Mutations in a minibinder against a putative bacterial sialyltransferase

The target is a putative bacterial sialyltransferase of glycosyl transferase family 29.

Target sequence: MVTIRRVLPPPAPQQAQILRRLLLPRAGGRLPRTVAVVGNAPVAPSAERATAIDGADLVVRMTTFAVDRGEPAIGTRTDVVVLHRAVQPGPDTFLDHASRLYLLAEPGRAYWESEPLPAWWPTDLELIPVSNREFTSRTRAAMRLARVAVAWPTTGTLAVHLMHRLFPHARILLAGSSMLPGRSGRSSLDHHWGGAVTLTPEHRLEREARALRAWTRAGWLEPLA

Starting binder sequence: SLKNNLKELWNILKSDDPLSVQIDKIEKRLALIEALPEPTDEDISDAYWFRYIIKVLKREEAQ

This is the structural model for those sequences.
């Protein structure tokens, strides 16, 4: 008996469609032309960068972020926060949380959906979990990690690719990334992953940096100096 | 487990129904999800999506 294999179309990306609908009010009721994604790597002060970030149609920050307090560097506006349950919150992570959408993104957790949220998180947090099947798997594929077991994107790379999937015609403005070539030097000491951080394999960091460079060359990702 | 919760959510959102009807349909489906005796991880995740979209639509309706 011969078994015939059938190529099925991929399922429709339901979360992407819904998330676009949810983000329109935060982007002024229109599809965003610009989305700022701001990582946590240290940057020098820059009023120009802060203005570009705060002037984007959406501003995405992540994990243990802090906004400008004195000299402008990375702006103050925040519309979306991408985080995980193990985050050590920064001074701004949950400040003014009612004005933000929180995306729970946990690509490597086997039990992330069944584990309760930390009890000390605001009880009225506007939070939705991001599907590993719909977003994380596609980010891994775009980074050429699909055949590398236990290799997961960082929150910053996931946020960049997630926003591109939602808004493929938007310019994604990237600031505060330790993965940008020539800006951060060696990345091992610039990471803000906490005090007892196990360094990720150089192989994974290299693949993430390569992906970010390729997306820059493709024209939709724009590193901000 | 309820199947296709987010597909149903999207079908409601893209419809021509008034916001009040959309909210009612979404709330009815959420009630079914919340009544599950043994919800899966996907059911729990879907409930977060439903709760948040209800908040968004109610804010839009009030404007």
């Amino acid at each position: 008996m011969v078994t015939i294999r059938r190529v099925l179309p991929p399922p429709a990306p339901q979360q992407a469609q819904i998330l676009r609908r949810l983000l329109l009010p935060r982007a002024g009721g229109r599809l965003p032309r610009t989305v700022a994604v701001v990582g946590n790597a240290p940057v020098a002060p820059s009023a120009e960068r802060a203005t570009a970030i705060d002037g984007a149609d959406l501003v995405v920050r992540m994990t243990t972020f802090a906004v400008d307090r004195g000299e402008p560097a990375i702006g103050t506006r925040t519309d979306v926060v991408v985080l995980h349950r193990a985050v050590q919150p920064g001074p701004d992570t949950f400040l003014d949380h009612a004005s933000r959408l929180y995306l729970l993104a946990e690509p490597g957790r086997a039990y992330w959906e069944s584990e309760p949220l930390p009890a000390w998180w605001p009880t009225d947090l506007e939070l939705i979990p991001v599907s590993n099947r719909e977003f994380t798997s596609r980010t891994r594929a775009a980074m050429r990690l699909a055949r590398v077991a236990v290799a997961w994107p960082t929150t910053g790379t996931l946020a960049v690719h997630l926003m591109h999937r939602l808004f493929p015609h938007a310019r994604i403005l990237l600031a505060g990334s330790s993965m940008l070539p020539g800006r951060s030097g060696r990345s091992s000491l610039d990471h803000h992953w906490g005090g007892a951080v196990t360094l990720t394999p150089e192989h994974r960091l290299e693949r993430e940096a390569r992906a970010l460079r390729a997306w820059t060359r493709a024209g939709w990702l724009e590193p901000l100096a | 487990s309820l199947k296709n919760n987010l597909k149903e959510l999207w079908n409601i959102l893209k419809s021509d129904d008034p916001l009040s009807v959309q909210i009612d349909k979404i709330e009815k489906r959420l009630a079914l999800i919340e009544a599950l005796p043994e919800p899966t991880d996907e059911d729990i995740s879907d409930a977060y999506w439903f709760r948040y979209i209800i908040k968004v639509l109610k804010r839009e309706e009030a404007q």

All structures and effects on binding described here are computed, not measured.

1. The starting binder is the first template, the design to which a mutation is added and against which it is judged. W10S replaces a helix 1 tryptophan that lies against target Q17 and I18 and hydrogen-bonds to Q17. Predicted affinity falls sharply. Serine only grazes target Q14 and Q17, and binder W49 loses its hold on target P129. The large ring probably supplies packing that helps seat the whole binder.

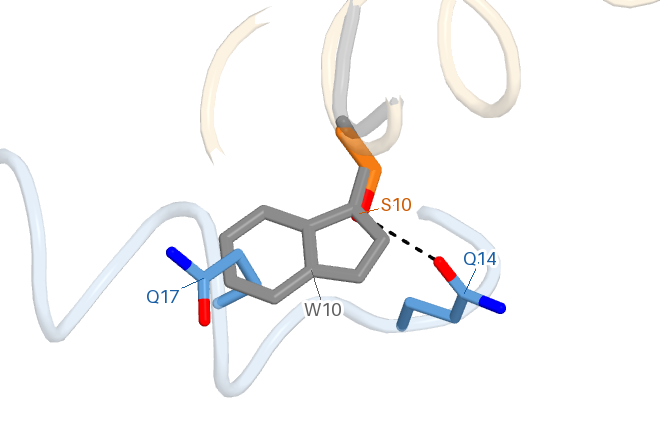
W10S near target Q14 and Q17, with the old binder laid onto the new pose, the old side chain in gray, the new one in orange and target residues in blue. These views use one predicted model apiece and draw its polar contacts as dashes; the discussion ignores those that don't recur across predictions.

2. D41I changes a helix 3 aspartate that touches target loop residues E113 and S114 and hydrogen-bonds to the S114 backbone. Predicted affinity holds about steady, and the template keeps D41. Isoleucine rests on target Y111 instead, which may offset the lost polar contact.

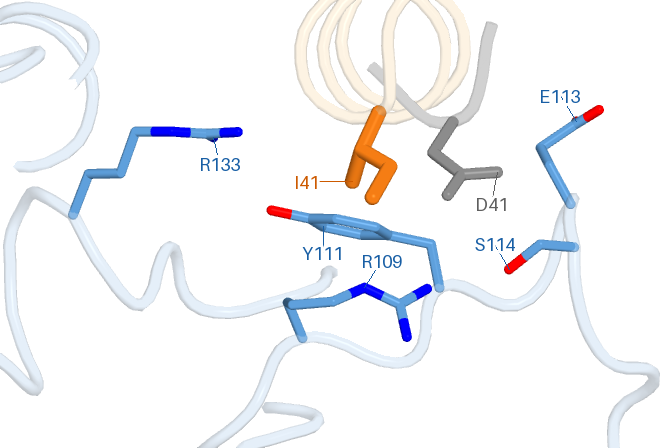
D41I with target R109, Y111, E113, S114 and R133.

3. I44R puts arginine in place of a helix 3 isoleucine that just brushes target E113. The mutation is expected to enhance affinity, and this mutant becomes the template. Arginine also makes little contact with E113, but binder Y48 now meets target W112, and binder K55 forms a salt bridge with target E126. A positive charge near the acidic E113 may help, though no direct bond explains the gain.

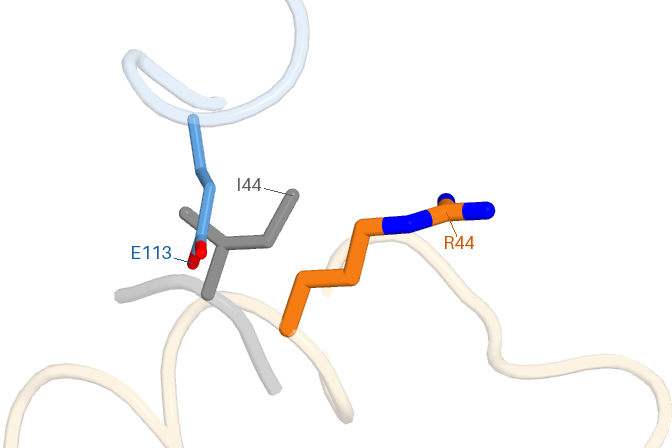
I44R with target E113.

4. W10Y substitutes a smaller aromatic ring for the tryptophan, which in this template contacts target Q14, Q17 and I18. The modelled interface deteriorates, so W10 stays. Tyrosine retains Q17 and I18 but loses Q14, suggesting that it covers less of the target helix here.

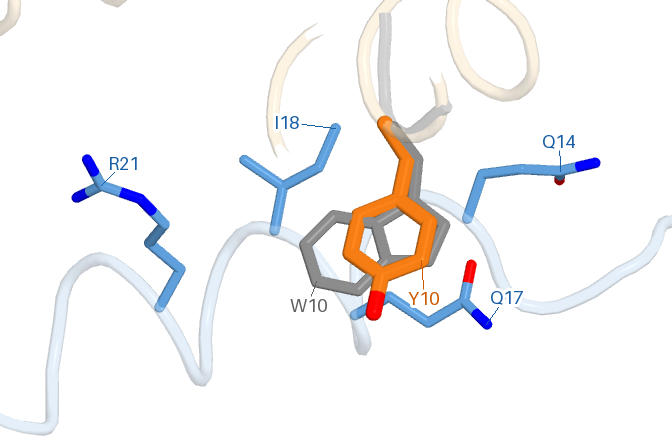
W10Y with target Q14, Q17, I18 and R21.

5. L13G removes a helix 1 side chain that leans on target I18. This is predicted to diminish binding greatly, and the mutation is dropped. The mutant cannot be placed reliably on the target. Glycine offers no hydrophobic side chain and tends to loosen helices, and either effect could be responsible.

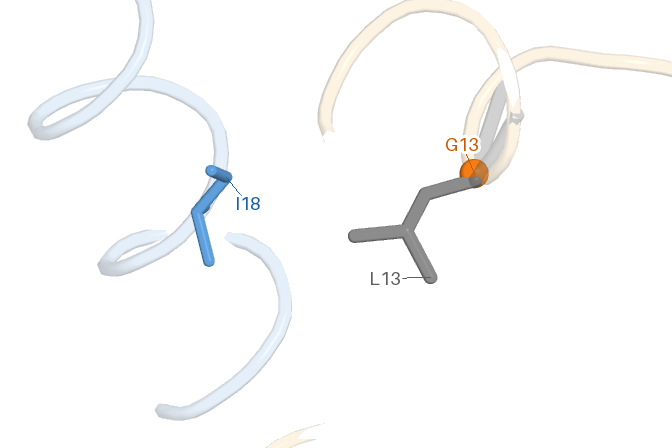
L13G near target I18, with the mutant laid onto the template's pose.

6. L57M alters a helix 3 leucine in marginal contact with target R21. Predicted affinity falls steeply, leaving the template unchanged. Methionine finds no lasting partner on the target, and a salt bridge between binder E42 and target R133 disappears. The local contacts do not explain so large a loss.

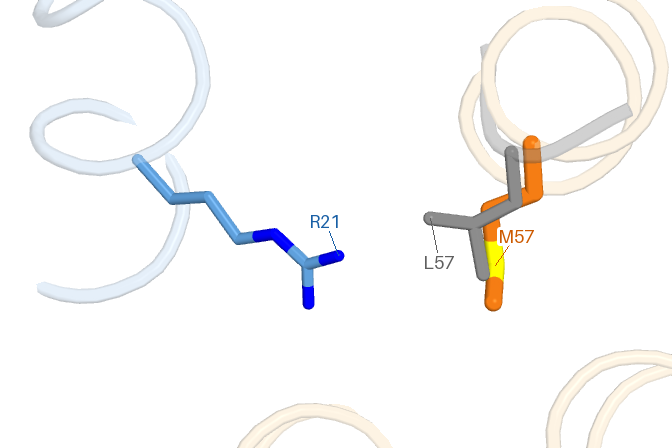
L57M with target R21.

7. Y52L replaces a helix 3 tyrosine that sits against target L22, L101 and E126 and hydrogen-bonds to E126. The modelled interface deteriorates badly, and Y52 is retained. Leucine touches target E126 and I128 but misses L22 and L101, and binder K55 loses its salt bridge to E126. The site appears to suit tyrosine's combination of a broad ring and a polar tip.

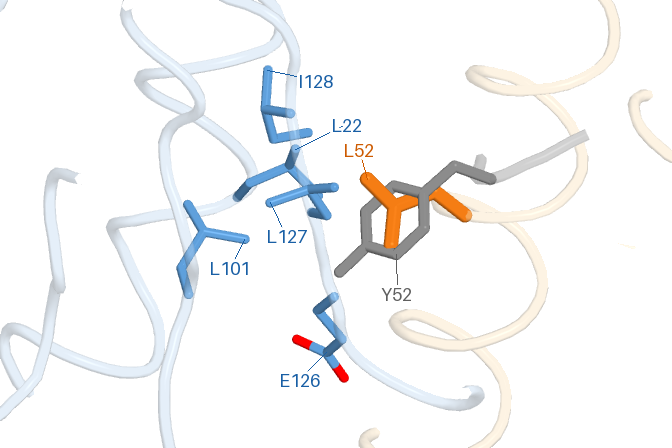
Y52L with target L22, L101, E126, L127 and I128.

8. L6N exchanges a helix 1 leucine resting on target Q15 for a polar residue of similar size. The change is expected to reduce affinity severely and is not kept. No dependable bound arrangement emerges. Asparagine is less hydrophobic than leucine and less suited to a helix, so it may weaken both the contact and the helix that presents it.

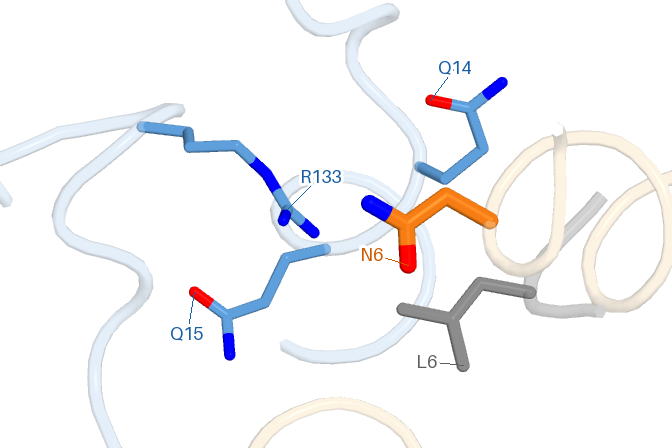
L6N with target Q14, Q15 and R133.

9. I53A trims a helix 3 isoleucine that contacts target I18 and L22. Predicted affinity rises, and the template now carries both I44R and I53A. Alanine still touches L22, while binder L13, D41 and Y48 gain contacts with target L22, S114 and L117, respectively. Some contacts with target Y111, W112 and R133 are lost. The smaller side chain may let the surrounding residues settle into a better fit.

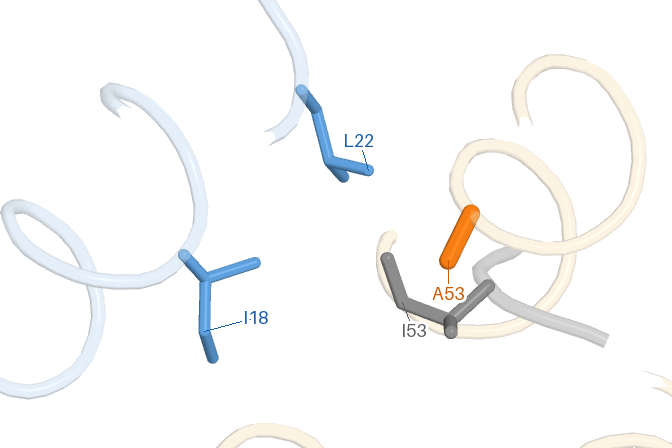
I53A with target I18 and L22.

10. K7R swaps one positive residue for another in helix 1, where the lysine's backbone hydrogen-bonds to target Q14. Predicted binding is essentially unchanged, and K7 stays. Arginine only skims Q14, which suggests that neither long side chain contributes much.

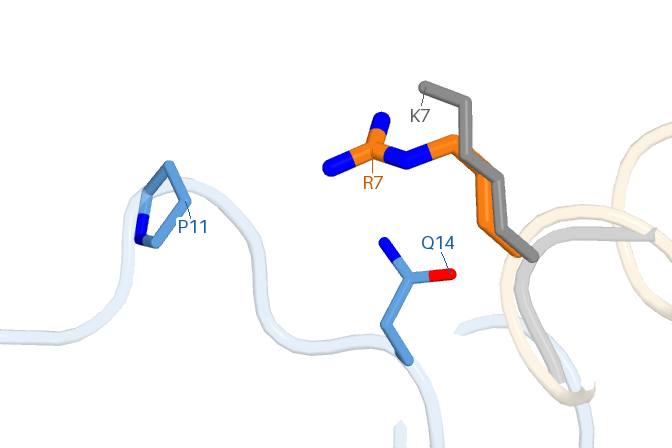
K7R with target P11 and Q14.

11. A31K adds a charge in helix 2, at an alanine with no consistent target contact. The modelled interface is about as good as before, and the template keeps alanine. Lysine does not engage the target either, the likely reason it makes so little difference.

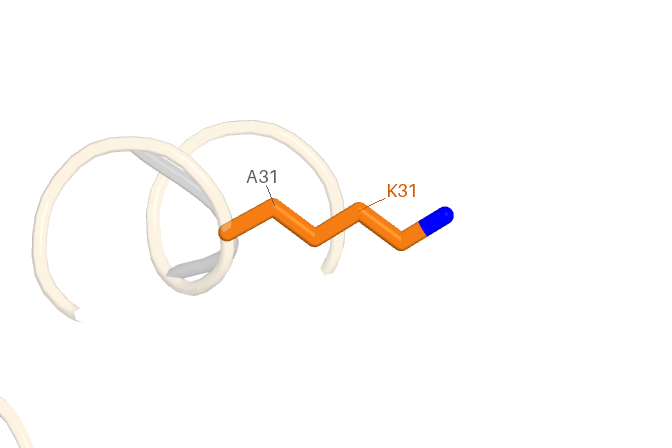
A31K, with no target residue close enough to be drawn.

12. W10Y is now made in the template containing I53A, where the tryptophan lies against target Q17 and I18. Predicted affinity stays roughly level, and W10 remains. Tyrosine preserves both contacts. Unlike in mutant 4, there is no packing against Q14 to lose, which may be why the same mutation fares differently in this background.

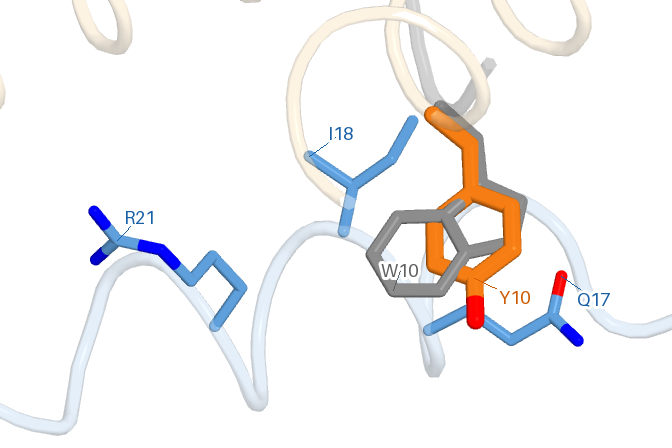
W10Y with target Q17, I18 and R21.

13. L9S places a small polar residue in helix 1 where leucine presses on target I18. A large fall in predicted affinity rules it out. The mutant has no well-defined position on the target. Binder L9 probably works with its neighbors to bury the hydrophobic I18, something serine is poorly equipped to do.

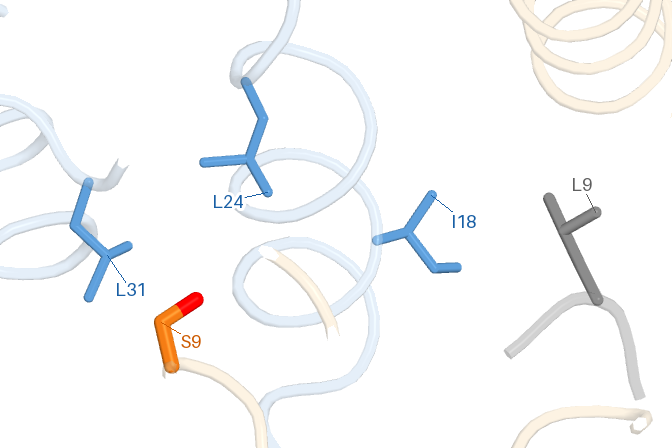
L9S near target I18, L24 and L31, with the mutant laid onto the template's pose.

14. K7S shortens and neutralizes the helix 1 lysine whose backbone bonds to target Q14. Little change in affinity is expected, so the template stands. Serine also hydrogen-bonds to Q14. Together with K7R, this implies that neither length nor positive charge matters much here.

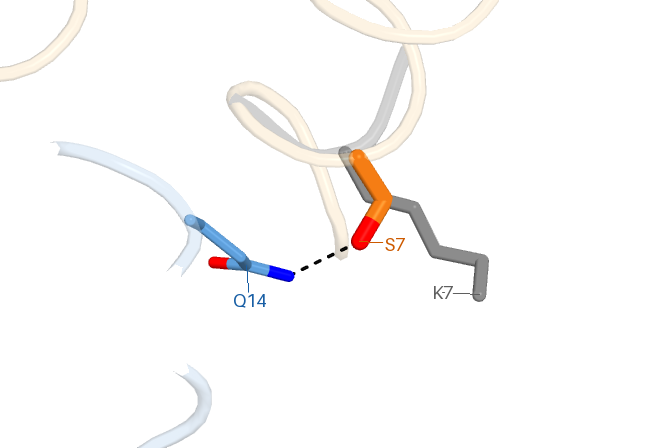
K7S with target Q14.

15. D41E lengthens the helix 3 aspartate that contacts target E113 and S114 and bonds to the S114 backbone. Predicted affinity hardly moves, and the mutation is set aside. Glutamate keeps only the packing against S114. As with D41I, the hydrogen bond seems dispensable.

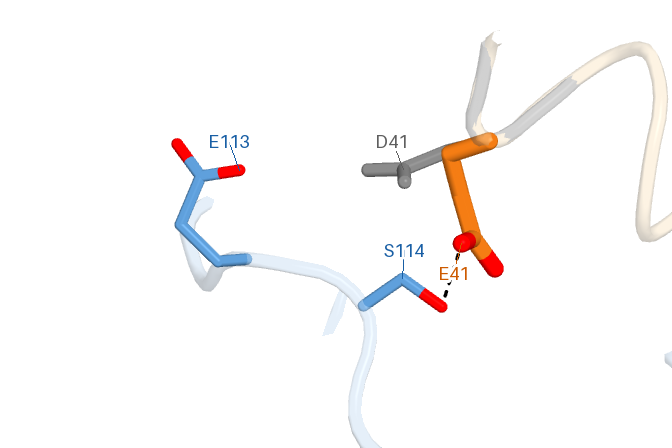
D41E with target E113 and S114.

16. L6G strips the side chain from a helix 1 leucine that now touches both target Q15 and I18. It is predicted to diminish binding strongly and is discarded. The binder shifts, leaving glycine in faint contact with target P13 and Q14. Binder L9 and W10 come away from target I18, and binder L13 from target L22. Taken with L6N, this suggests that the leucine anchors the hydrophobic face of helix 1.

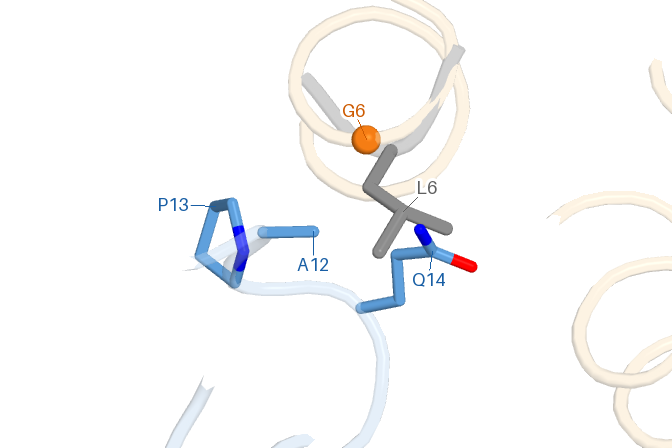
L6G near target A12, P13 and Q14, with the old binder laid onto the new pose.

17. L57E introduces a negative charge at the helix 3 leucine that lightly touches target R21. The modelled interface deteriorates sharply, and leucine stays. Glutamate does form a salt bridge with R21, but binder W49 loses its hydrogen bond to the target P129 backbone, and binder Y48 leaves target L117. Since methionine also fares poorly, leucine's shape may support the binder's own packing, a role that a new salt bridge would not replace.

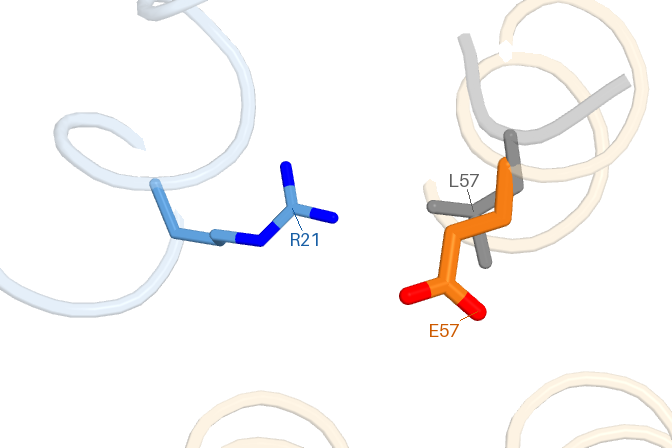
L57E with target R21.

The best design overall is mutant 9, which carries I44R and I53A. Its predicted affinity is far above that of the starting binder, and its interface is modelled with confidence.

Final binder sequence: SLKNNLKELWNILKSDDPLSVQIDKIEKRLALIEALPEPTDEDRSDAYWFRYAIKVLKREEAQ

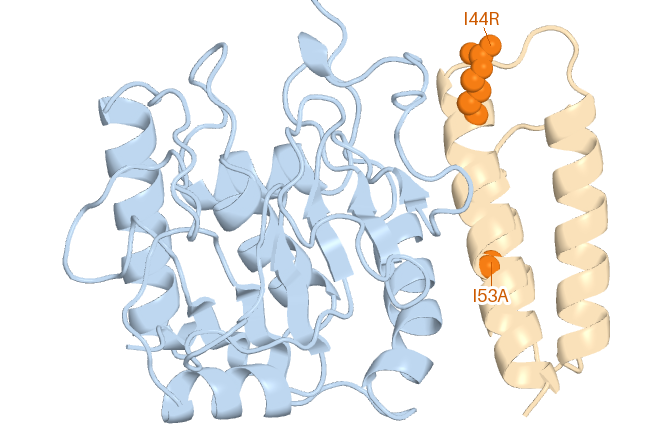
The final complex, with the target in pale blue, the binder in pale orange and the mutated side chains R44 and A53 as orange spheres.

The predictions favor a binder that covers target I18 and L22 with a closely fitted hydrophobic surface. On binder helix 1, that means leucines at 6, 9 and 13 and an aromatic ring at 10, where tryptophan is the safer choice and tyrosine matches it only in the template with I53A. On helix 3, they favor tyrosine over leucine at 52, alanine over isoleucine at 53, arginine over isoleucine at 44, and leucine at 57 despite its scant target contact.

Binder Y48 and W49 lie across the target strand from L127 to P129, and binder R59 and E60 form salt bridges with target E126 and R21, respectively, although no mutant tests these positions. Binder positions 7, 31 and 41 tolerate the substitutions tried without a predicted gain. The predictions argue against glycine or small polar residues on the hydrophobic face of helix 1, and against trading binder L57 for methionine or glutamate, even when the trade adds a salt bridge.